The target is the crossover junction endodeoxyribonuclease RuvC.

Target sequence: MLGSQTKQVILGIDPGTATMGWGVVRQEGSRLRYVQHGAITTPSGWGMPRRLDRLFAGVTELIRGYRPSAVAVEELFFNTNVTTAITVGQARGVALLAAYRAGVEVFEYTPLQVKQAITSYGRADKRQVQEMVRALLGLRSIPRPDDAADGLAIAICHAFSHRMSAATGVGKPRAMQDN

Starting minibinder sequence: MSRRERLIIHLTFIASQILDNVAESDAEKEELTRAFRRALESLDQEEFERKLEEYKIPDDFLEFLFKVLEEPVR

Backbone model:
Amino acid sequence: MLGSQTKQVILGIDPGTATMGWGVVRQEGSRLRYVQHGAITTPSGWGMPRRLDRLFAGVTELIRGYRPSAVAVEELFFNTNVTTAITVGQARGVALLAAYRAGVEVFEYTPLQVKQAITSYGRADKRQVQEMVRALLGLRSIPRPDDAADGLAIAICHAFSHRMSAATGVGKPRAMQDN
Amino acid sequence: MSRRERLIIHLTFIASQILDNVAESDAEKEELTRAFRRALESLDQEEFERKLEEYKIPDDFLEFLFKVLEEPVR
Repeated sequence: MLGSQTKQVILGIDPGTATMGWGVVRQEGSRLRYVQHGAITTPSGWGMPRRLDRLFAGVTELIRGYRPSAVAVEELFFNTNVTTAITVGQARGVALLAAYRAGVEVFEYTPLQVKQAITSYGRADKRQVQEMVRALLGLRSIPRPDDAADGLAIAICHAFSHRMSAATGVGKPRAMQDN
Repeated sequence: MSRRERLIIHLTFIASQILDNVAESDAEKEELTRAFRRALESLDQEEFERKLEEYKIPDDFLEFLFKVLEEPVR
């Protein structure tokens, strides 16, 4: 066991082309603190290459500004229409590239992992997850937009996965980097 | 470590984090967190499963926490 106080900043990303939600939390030992949340938006009138460029620049700026030690992203799940999966995949790929170019380790979580981490139930609905994000971070209201609340949820999921691994020796967060 | 044991640790993380916002002191937070974990560990498997099914987020977590703390120890 490391024995030293854990201190890290986590950037969570909920990928999307029109709206990429993000949340930043800071883990200091056993405490998880809210830092900020927001969204990167791209106009529908822009061609896809320009929208992806904006997303890349936005994630790069977030990493430069918040200096996270980890970027947490949600894994793609094919349970909706194919067009949405493709556009989410494009936005996600840009976020992964930005984190890699910045030298920040990237971690991936399924929607089920995020729900279980936030609520202890995999069957929680979106509203229940968002209310728990508010409660866990001590906020007066549910963070808006919804995509930003989801970004925070993903960041919290990473923090709890890290704490679980430290406490139990199992469930180590799985980095997407070369091993 | 069993699935139940991991879940109790996880529920304790949630409780600790939420108590950080409502407890009057760090000492009270730590005391309530430890009591919550011990209470969950004292339940038999059937009671543990029933408590989990009664759990309702987020309106219910503080009530769940205090109901668990107030359950009589056998």

All structures here, and all gains, losses and neutral effects, are computed rather than measured.

With Q17W applied to the binder, predicted binding to the target is greatly reduced. In the starting design, Q17 on helix 1 lies against target L32 and L136 and hydrogen bonds to the backbone of both. With tryptophan there, the binder cannot be placed reliably on the target, perhaps because the indole is too bulky for a site that suits a slim polar amide. The starting design remains the parent, the best design so far, from which the next variant is made.

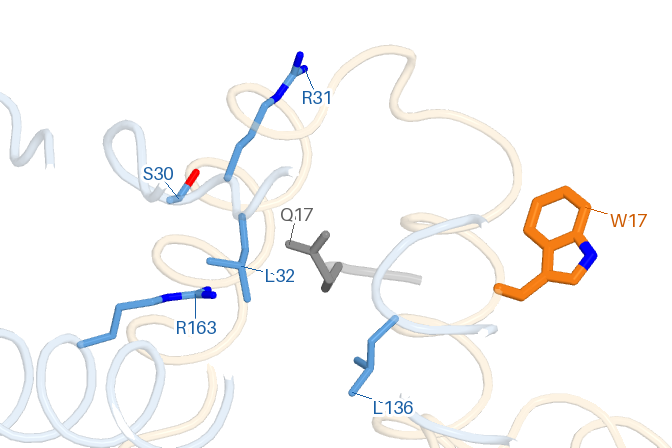
Q17W laid onto the parent's pose near target R31, L32 and L136, with the old side chain gray, the new one orange and target residues blue. Dashes in these pictures mark polar contacts in a single prediction; the text goes by what most predictions agree on, which may be fewer bonds.

Swapped into the parent, H10Y/Q17T impairs modelled binding. On helix 1, binder H10 hydrogen bonds to the backbone of target Q116 and A117, whereas Y10 keeps only the bond to A117. Binder T17 still touches target L32 and L136 but bonds to neither, and binder F13 loses contact with target M164. The missing hydrogen bonds are a likely cost, though it cannot be divided between the changes. Neither is kept.

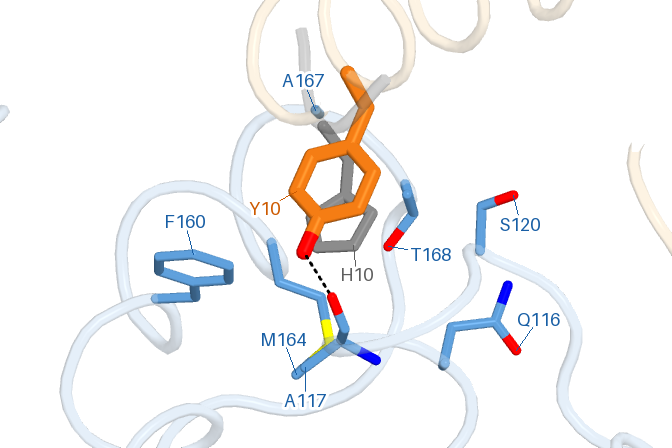
H10Y among target Q116, A117, S120, F160 and M164.

If you make L7N/D20Y in this binder, expected binding goes down sharply. Both positions are on helix 1, where the parent's L7 only grazes target S120 and its D20 forms a salt bridge with target R31. The variant has no dependable bound structure. A neutral tyrosine cannot replace that charge pair, and asparagine may also weaken the helix, so either change could contribute. The parent stays.

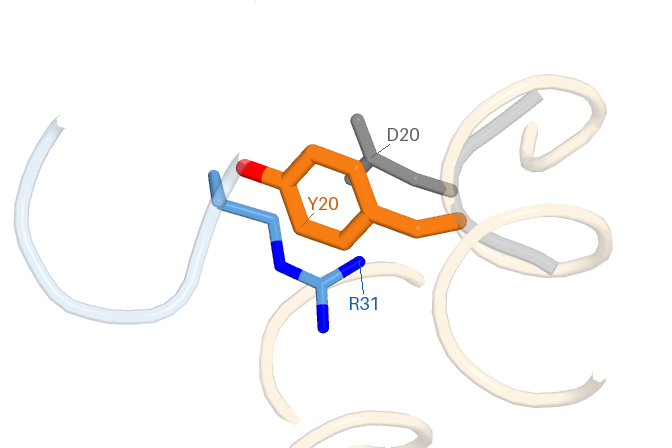
D20Y beside target R31.

For Q17F/L52V, the computed consequence is a large loss in complex formation. Phenylalanine has no side-chain group to reproduce the bonds from binder Q17 to the target backbone, and valine shortens L52 on helix 3, which rests against target Y121 in the parent. These are possible causes only, since no trustworthy complex emerges to inspect. The pair is dropped.

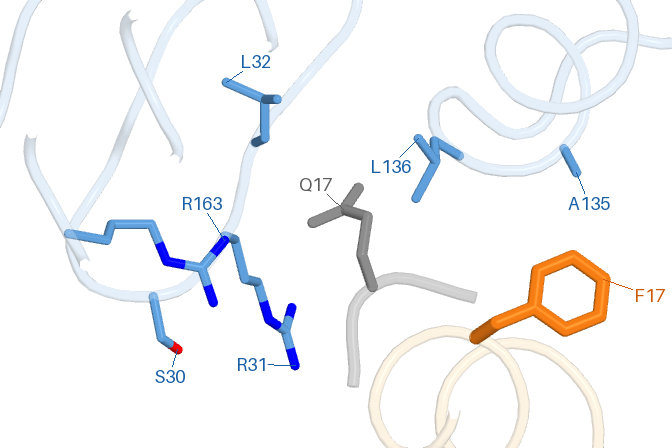
Q17F superimposed on the parent's pose, with target L32, A135, L136 and R163.

With I57H, the predicted affinity of the binder falls steeply. Binder I57 sits in a loop and makes no lasting contact with the target, and H57 only brushes target Q128. Elsewhere, binder I9 and K56 gain contacts with target A167 and Y121 respectively, while binder D59 comes near the like charge of target E131. The contacts do not readily explain so large a loss; isoleucine may support the binder's own fold. I57 is retained.

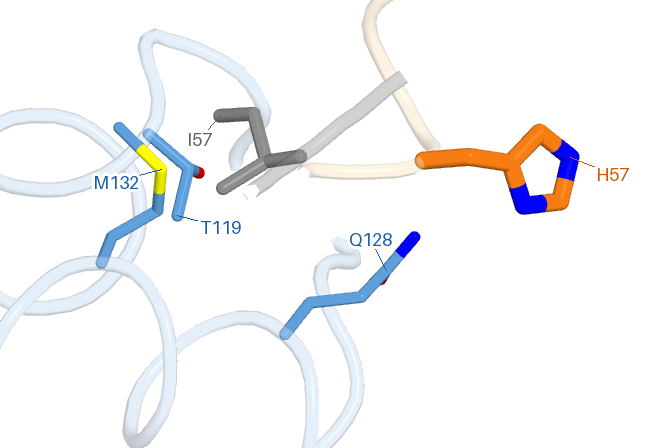
I57H with target T119, Q128 and M132.

Relative to the parent, F13V/Q17M is predicted to disfavor complex formation. On helix 1, V13 keeps the contacts of F13 with target R163 and M164 and adds F160. Binder M17 lies against target L136, F160 and R163 but lacks glutamine's hydrogen bonds, and binder D20 switches its salt bridge from target R31 to R163. The new packing apparently does not make up for the disturbed polar contacts, although neither change is tested alone. Both are set aside.

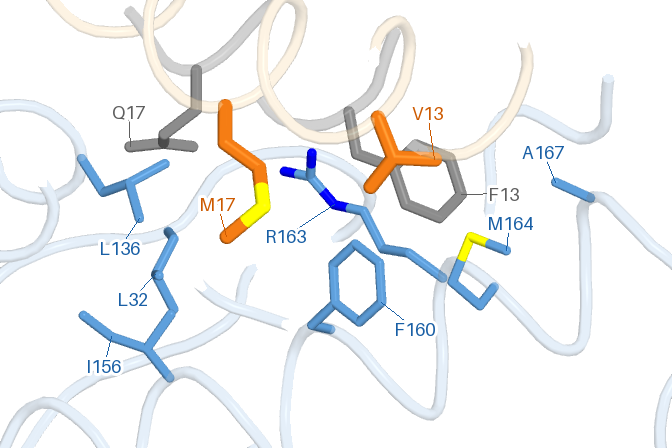
F13V and Q17M facing target L32, L136, F160, R163 and M164.

With Q17Y applied, computed binding is much reduced, and the binder finds no well-defined position on the target. Tyrosine can hydrogen bond, but its hydroxyl sits at the far end of a rigid ring, probably in the wrong place to reach the backbone of target L32 and L136 as glutamine does. Together with Q17W, this suggests that binder position 17 has little room for large aromatics. The parent is unchanged.

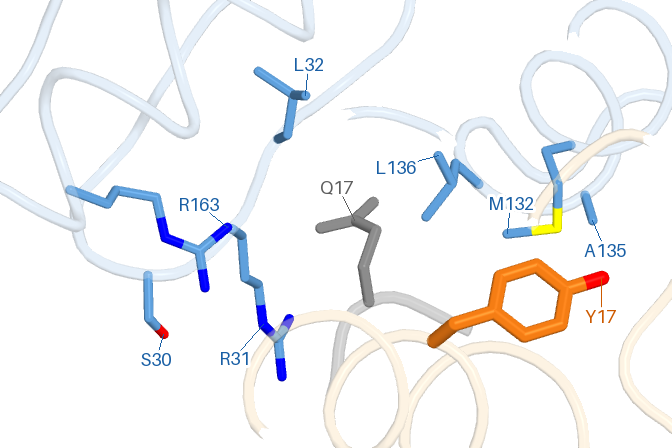
Q17Y overlaid on the parent's pose, near target S30, L32, M132 and L136.

Swapped into the parent, I14L/Q17H boosts predicted binding. On helix 1, I14 only skims the target, whereas L14 settles against target I118, T119, M132 and F160. Binder H17 gives up glutamine's bonds to target L32 and L136, bonding instead to the backbone of S30 and leaning on F160. Binder I9 and K56 also gain contacts with target A167 and Y121, while binder D60 approaches the like charge of target E131. Leucine's branching may fit this largely nonpolar patch better, and histidine offers a smaller ring that can still reach a backbone partner. The credit cannot be split, and the variant becomes the parent.

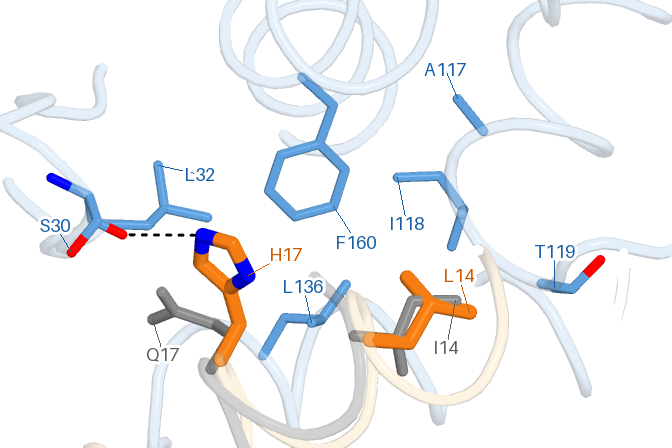
I14L and Q17H with target S30, I118, T119, L136 and F160.

If you make H10F/F13M in the new parent, modelled binding goes down a long way. Binder H10 hydrogen bonds to the backbone of target Q116 and A117, and binder F13 covers target F160, R163 and M164. The variant yields no credible docked arrangement. Phenylalanine cannot make histidine's bonds, and methionine replaces a flat ring with a flexible chain, so both are plausible liabilities. Neither goes forward.

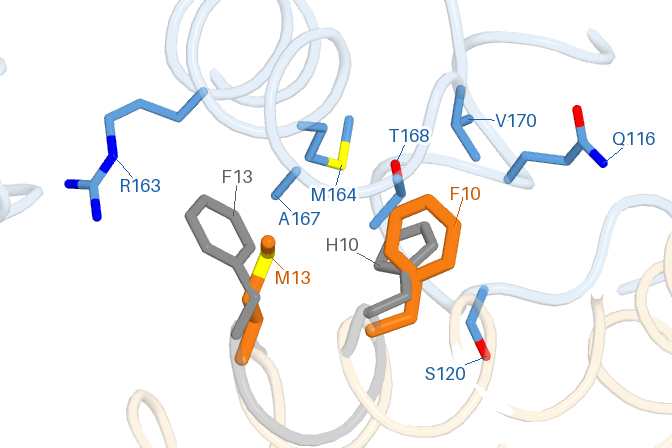
H10F and F13M laid onto the parent's pose, by target Q116, S120, R163, M164 and T168.

The expected consequence of L7E/H10S for complex formation is a heavy loss. How this variant would sit on the target is unresolved. Serine is probably too short to bridge from binder position 10 to the backbone of target Q116 and A117, and it offers less surface than histidine. Binder L7 has only a glancing contact with target S120, but an effect of the new charge cannot be excluded. The parent stands.

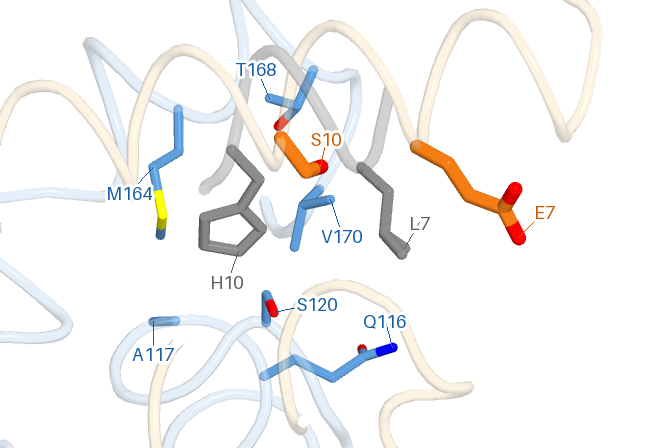
L7E and H10S superimposed on the parent's pose, with target Q116, A117, S120 and T168.

With D20Y alone, the computed affinity falls drastically, and no reliable complex is obtained. In the parent, binder D20 lies against target R31 and pairs with its positive charge. This variant shows that the tyrosine is damaging even without L7N, presumably through loss of the salt bridge, the bulk of the ring, or both. D20 stays.

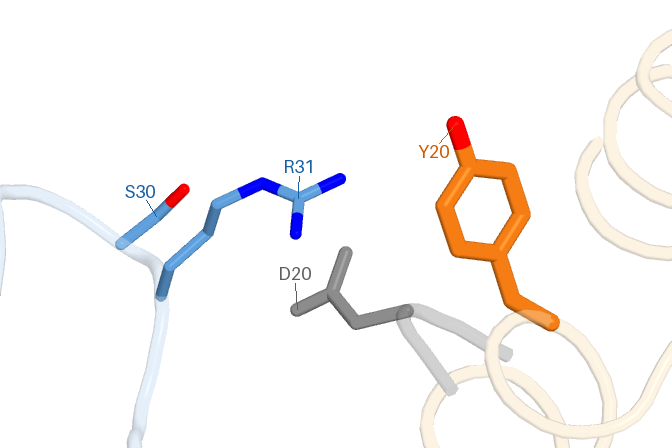
D20Y overlaid on the parent's pose, next to target S30 and R31.

Relative to the parent, I18V is predicted to favor complex formation. On helix 1, I18 touches target M132, A135 and L136; the smaller V18 keeps A135 and L136 and lets go of M132. No new contact accounts for the gain. Trimming the side chain may ease crowding against the target helix while keeping a nonpolar surface there. I18V joins I14L/Q17H in the parent.

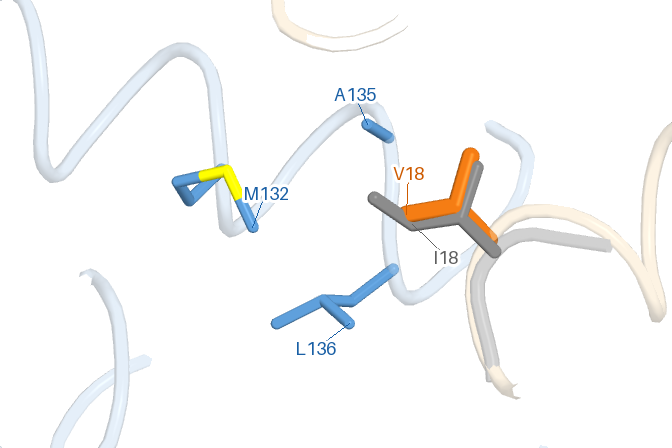
I18V against target M132, A135 and L136.

With D20E/K56E applied, predicted binding is severely reduced, and the binder's placement becomes uncertain. In the parent, binder D20 pairs with target R31, and K56 on helix 3 rests on target Y121. Glutamate preserves the charge at position 20 but carries it farther out, which may spoil the geometry of the salt bridge. The charge reversal at position 56 comes with it, so this variant alone cannot assign the loss. The pair is discarded.

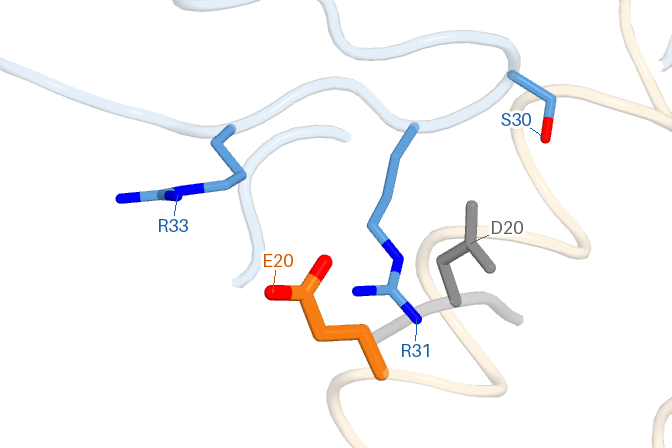
D20E near target S30, R31 and R33.

Swapped into the parent, R6L does not appreciably alter modelled binding. Binder R6, early in helix 1, has no persistent target contact, and L6 just reaches target A167. The position seems too peripheral for a nonpolar side chain to bury much surface. The parent keeps R6.

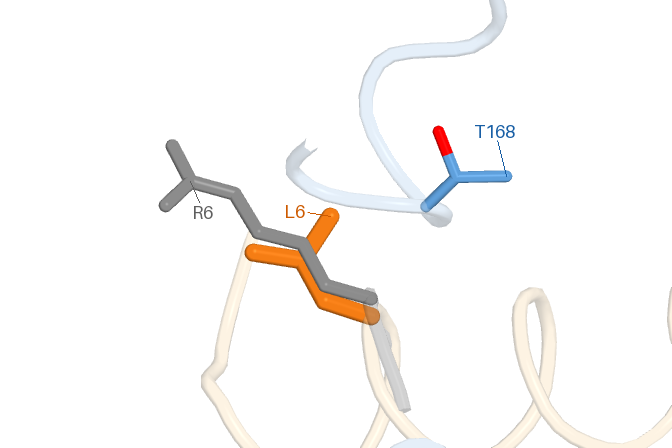
R6L with target T168.

If you make V18E/D60R in this binder, expected binding goes down dramatically, with no convincing bound structure. Glutamate puts a charge where binder V18 meets the nonpolar target residues A135 and L136, and burying it there is likely to be costly. In the binder loop, D60R would remove a like-charge encounter with target E131, but whether that helps or harms is hidden in the combined result. Neither change is adopted.

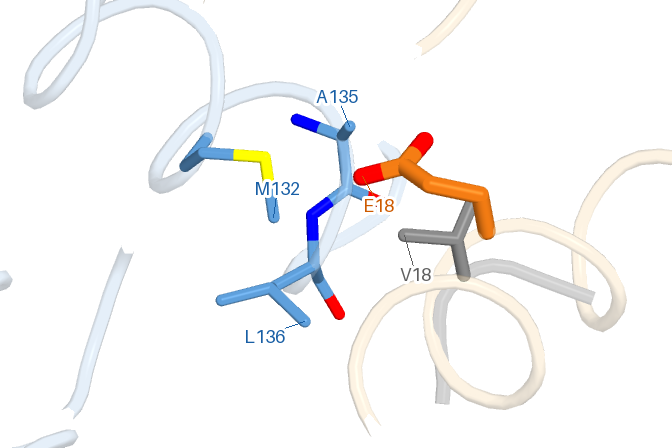
V18E laid onto the parent's pose, facing target M132, A135 and L136.

For N21H/K56E, the computed consequence is essentially no difference in complex formation. On helix 1, N21 hydrogen bonds to the backbone of target A135 and L136 and touches G138. H21 loses the bond to A135, keeps the rest and adds contact with target L137. Binder E56 still rests on target Y121 and gains a backbone hydrogen bond with Q128, while binder L14 and Y55 pick up target L136 and Y121 respectively. Gains and losses may cancel. That K56E is tolerated here casts suspicion on D20E in the earlier pair, without proving it. The parent is not replaced.

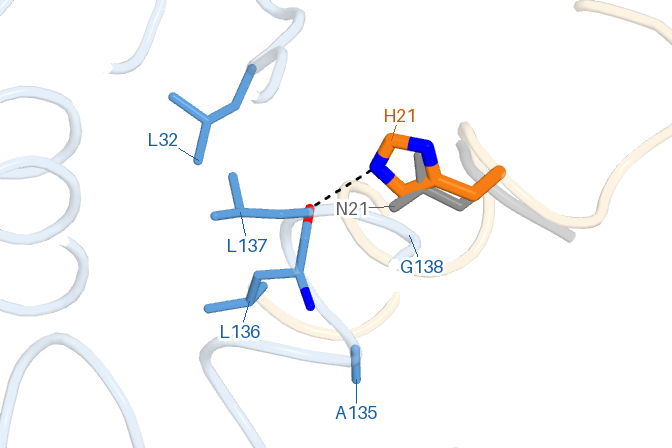
N21H among target A135, L136, L137 and G138.

With L14I/D26Y, the predicted affinity falls sharply. Back at isoleucine, binder position 14 touches target T119 but loses I118 and M132. On helix 2, Y26 has no stable target contact where D26 forms a salt bridge with target R31, and the bridge from binder D20 to R31 disappears too. Poorer nonpolar packing and lost charge pairing probably both matter, in unknown proportion. L14 and D26 remain.

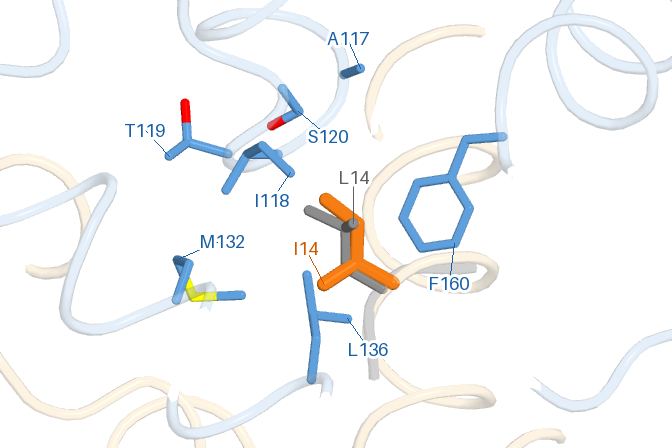
L14I with target I118, T119, M132, L136 and F160.

Relative to the parent, N21H/D59G is computed to favor complex formation. Binder H21 again bonds to the backbone of target L136 and lies against L137 and G138, giving up asparagine's bond to A135, and binder L14 again reaches target L136. In the loop, G59 forfeits the salt bridge from D59 to target R127 and only grazes target E131. Glycine may let the loop relax, or it may help to remove an acid near E131. The contrast with N21H/K56E hints at a role for D59G, but neither change is isolated. Both are carried forward.

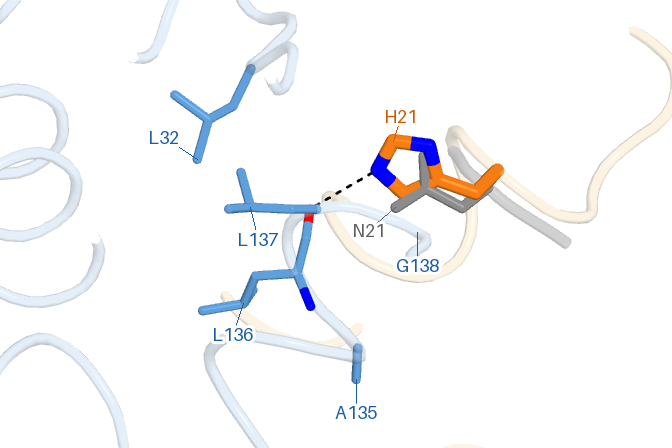
N21H beside target L32, A135, L136, L137 and G138.

The best design overall carries I14L/Q17H/I18V/N21H/D59G and is predicted to bind far better than the start.

Final sequence: MSRRERLIIHLTFLASHVLDHVAESDAEKEELTRAFRRALESLDQEEFERKLEEYKIPGDFLEFLFKVLEEPVR

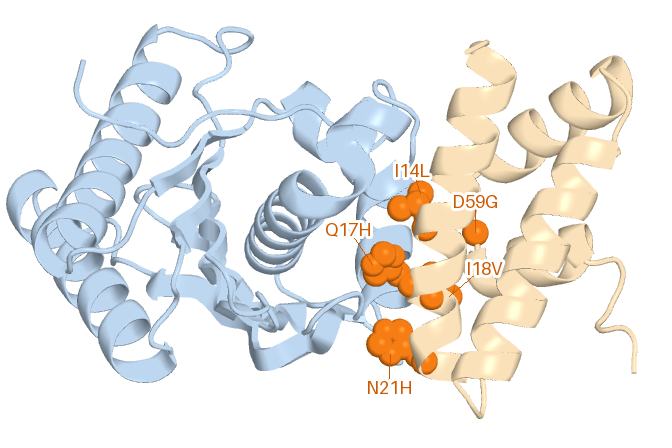
The whole final complex, with the target pale blue, the binder pale orange and the side chains that differ from the start as orange spheres.

Against RuvC, the predictions favor a binder whose helix 1 combines closely fitted nonpolar side chains with compact polar ones that reach the target backbone. The nonpolar set is F13 on target F160, R163 and M164, leucine at 14 on target I118, T119, M132, L136 and F160, and a small valine at 18 on target A135 and L136. The polar set is made of histidines: binder H10 bonds to target Q116, A117 and T168, binder H17 to target S30, and binder H21 to target L136. Aspartates at binder positions 20 and 26 pair with target R31. Farther along, binder Y55, K56, P58 and F61 meet target T119, Y121, R127 and M132 respectively, and the favored loop has isoleucine at 57 and glycine at 59.

The predictions argue most directly against large aromatics at binder position 17, tyrosine at 20 and histidine at 57. On the weaker evidence of paired changes, they also discourage replacing H10, giving up the hydrogen bond at 17, placing a charge at 18, lengthening the acid at 20 and removing the one at 26.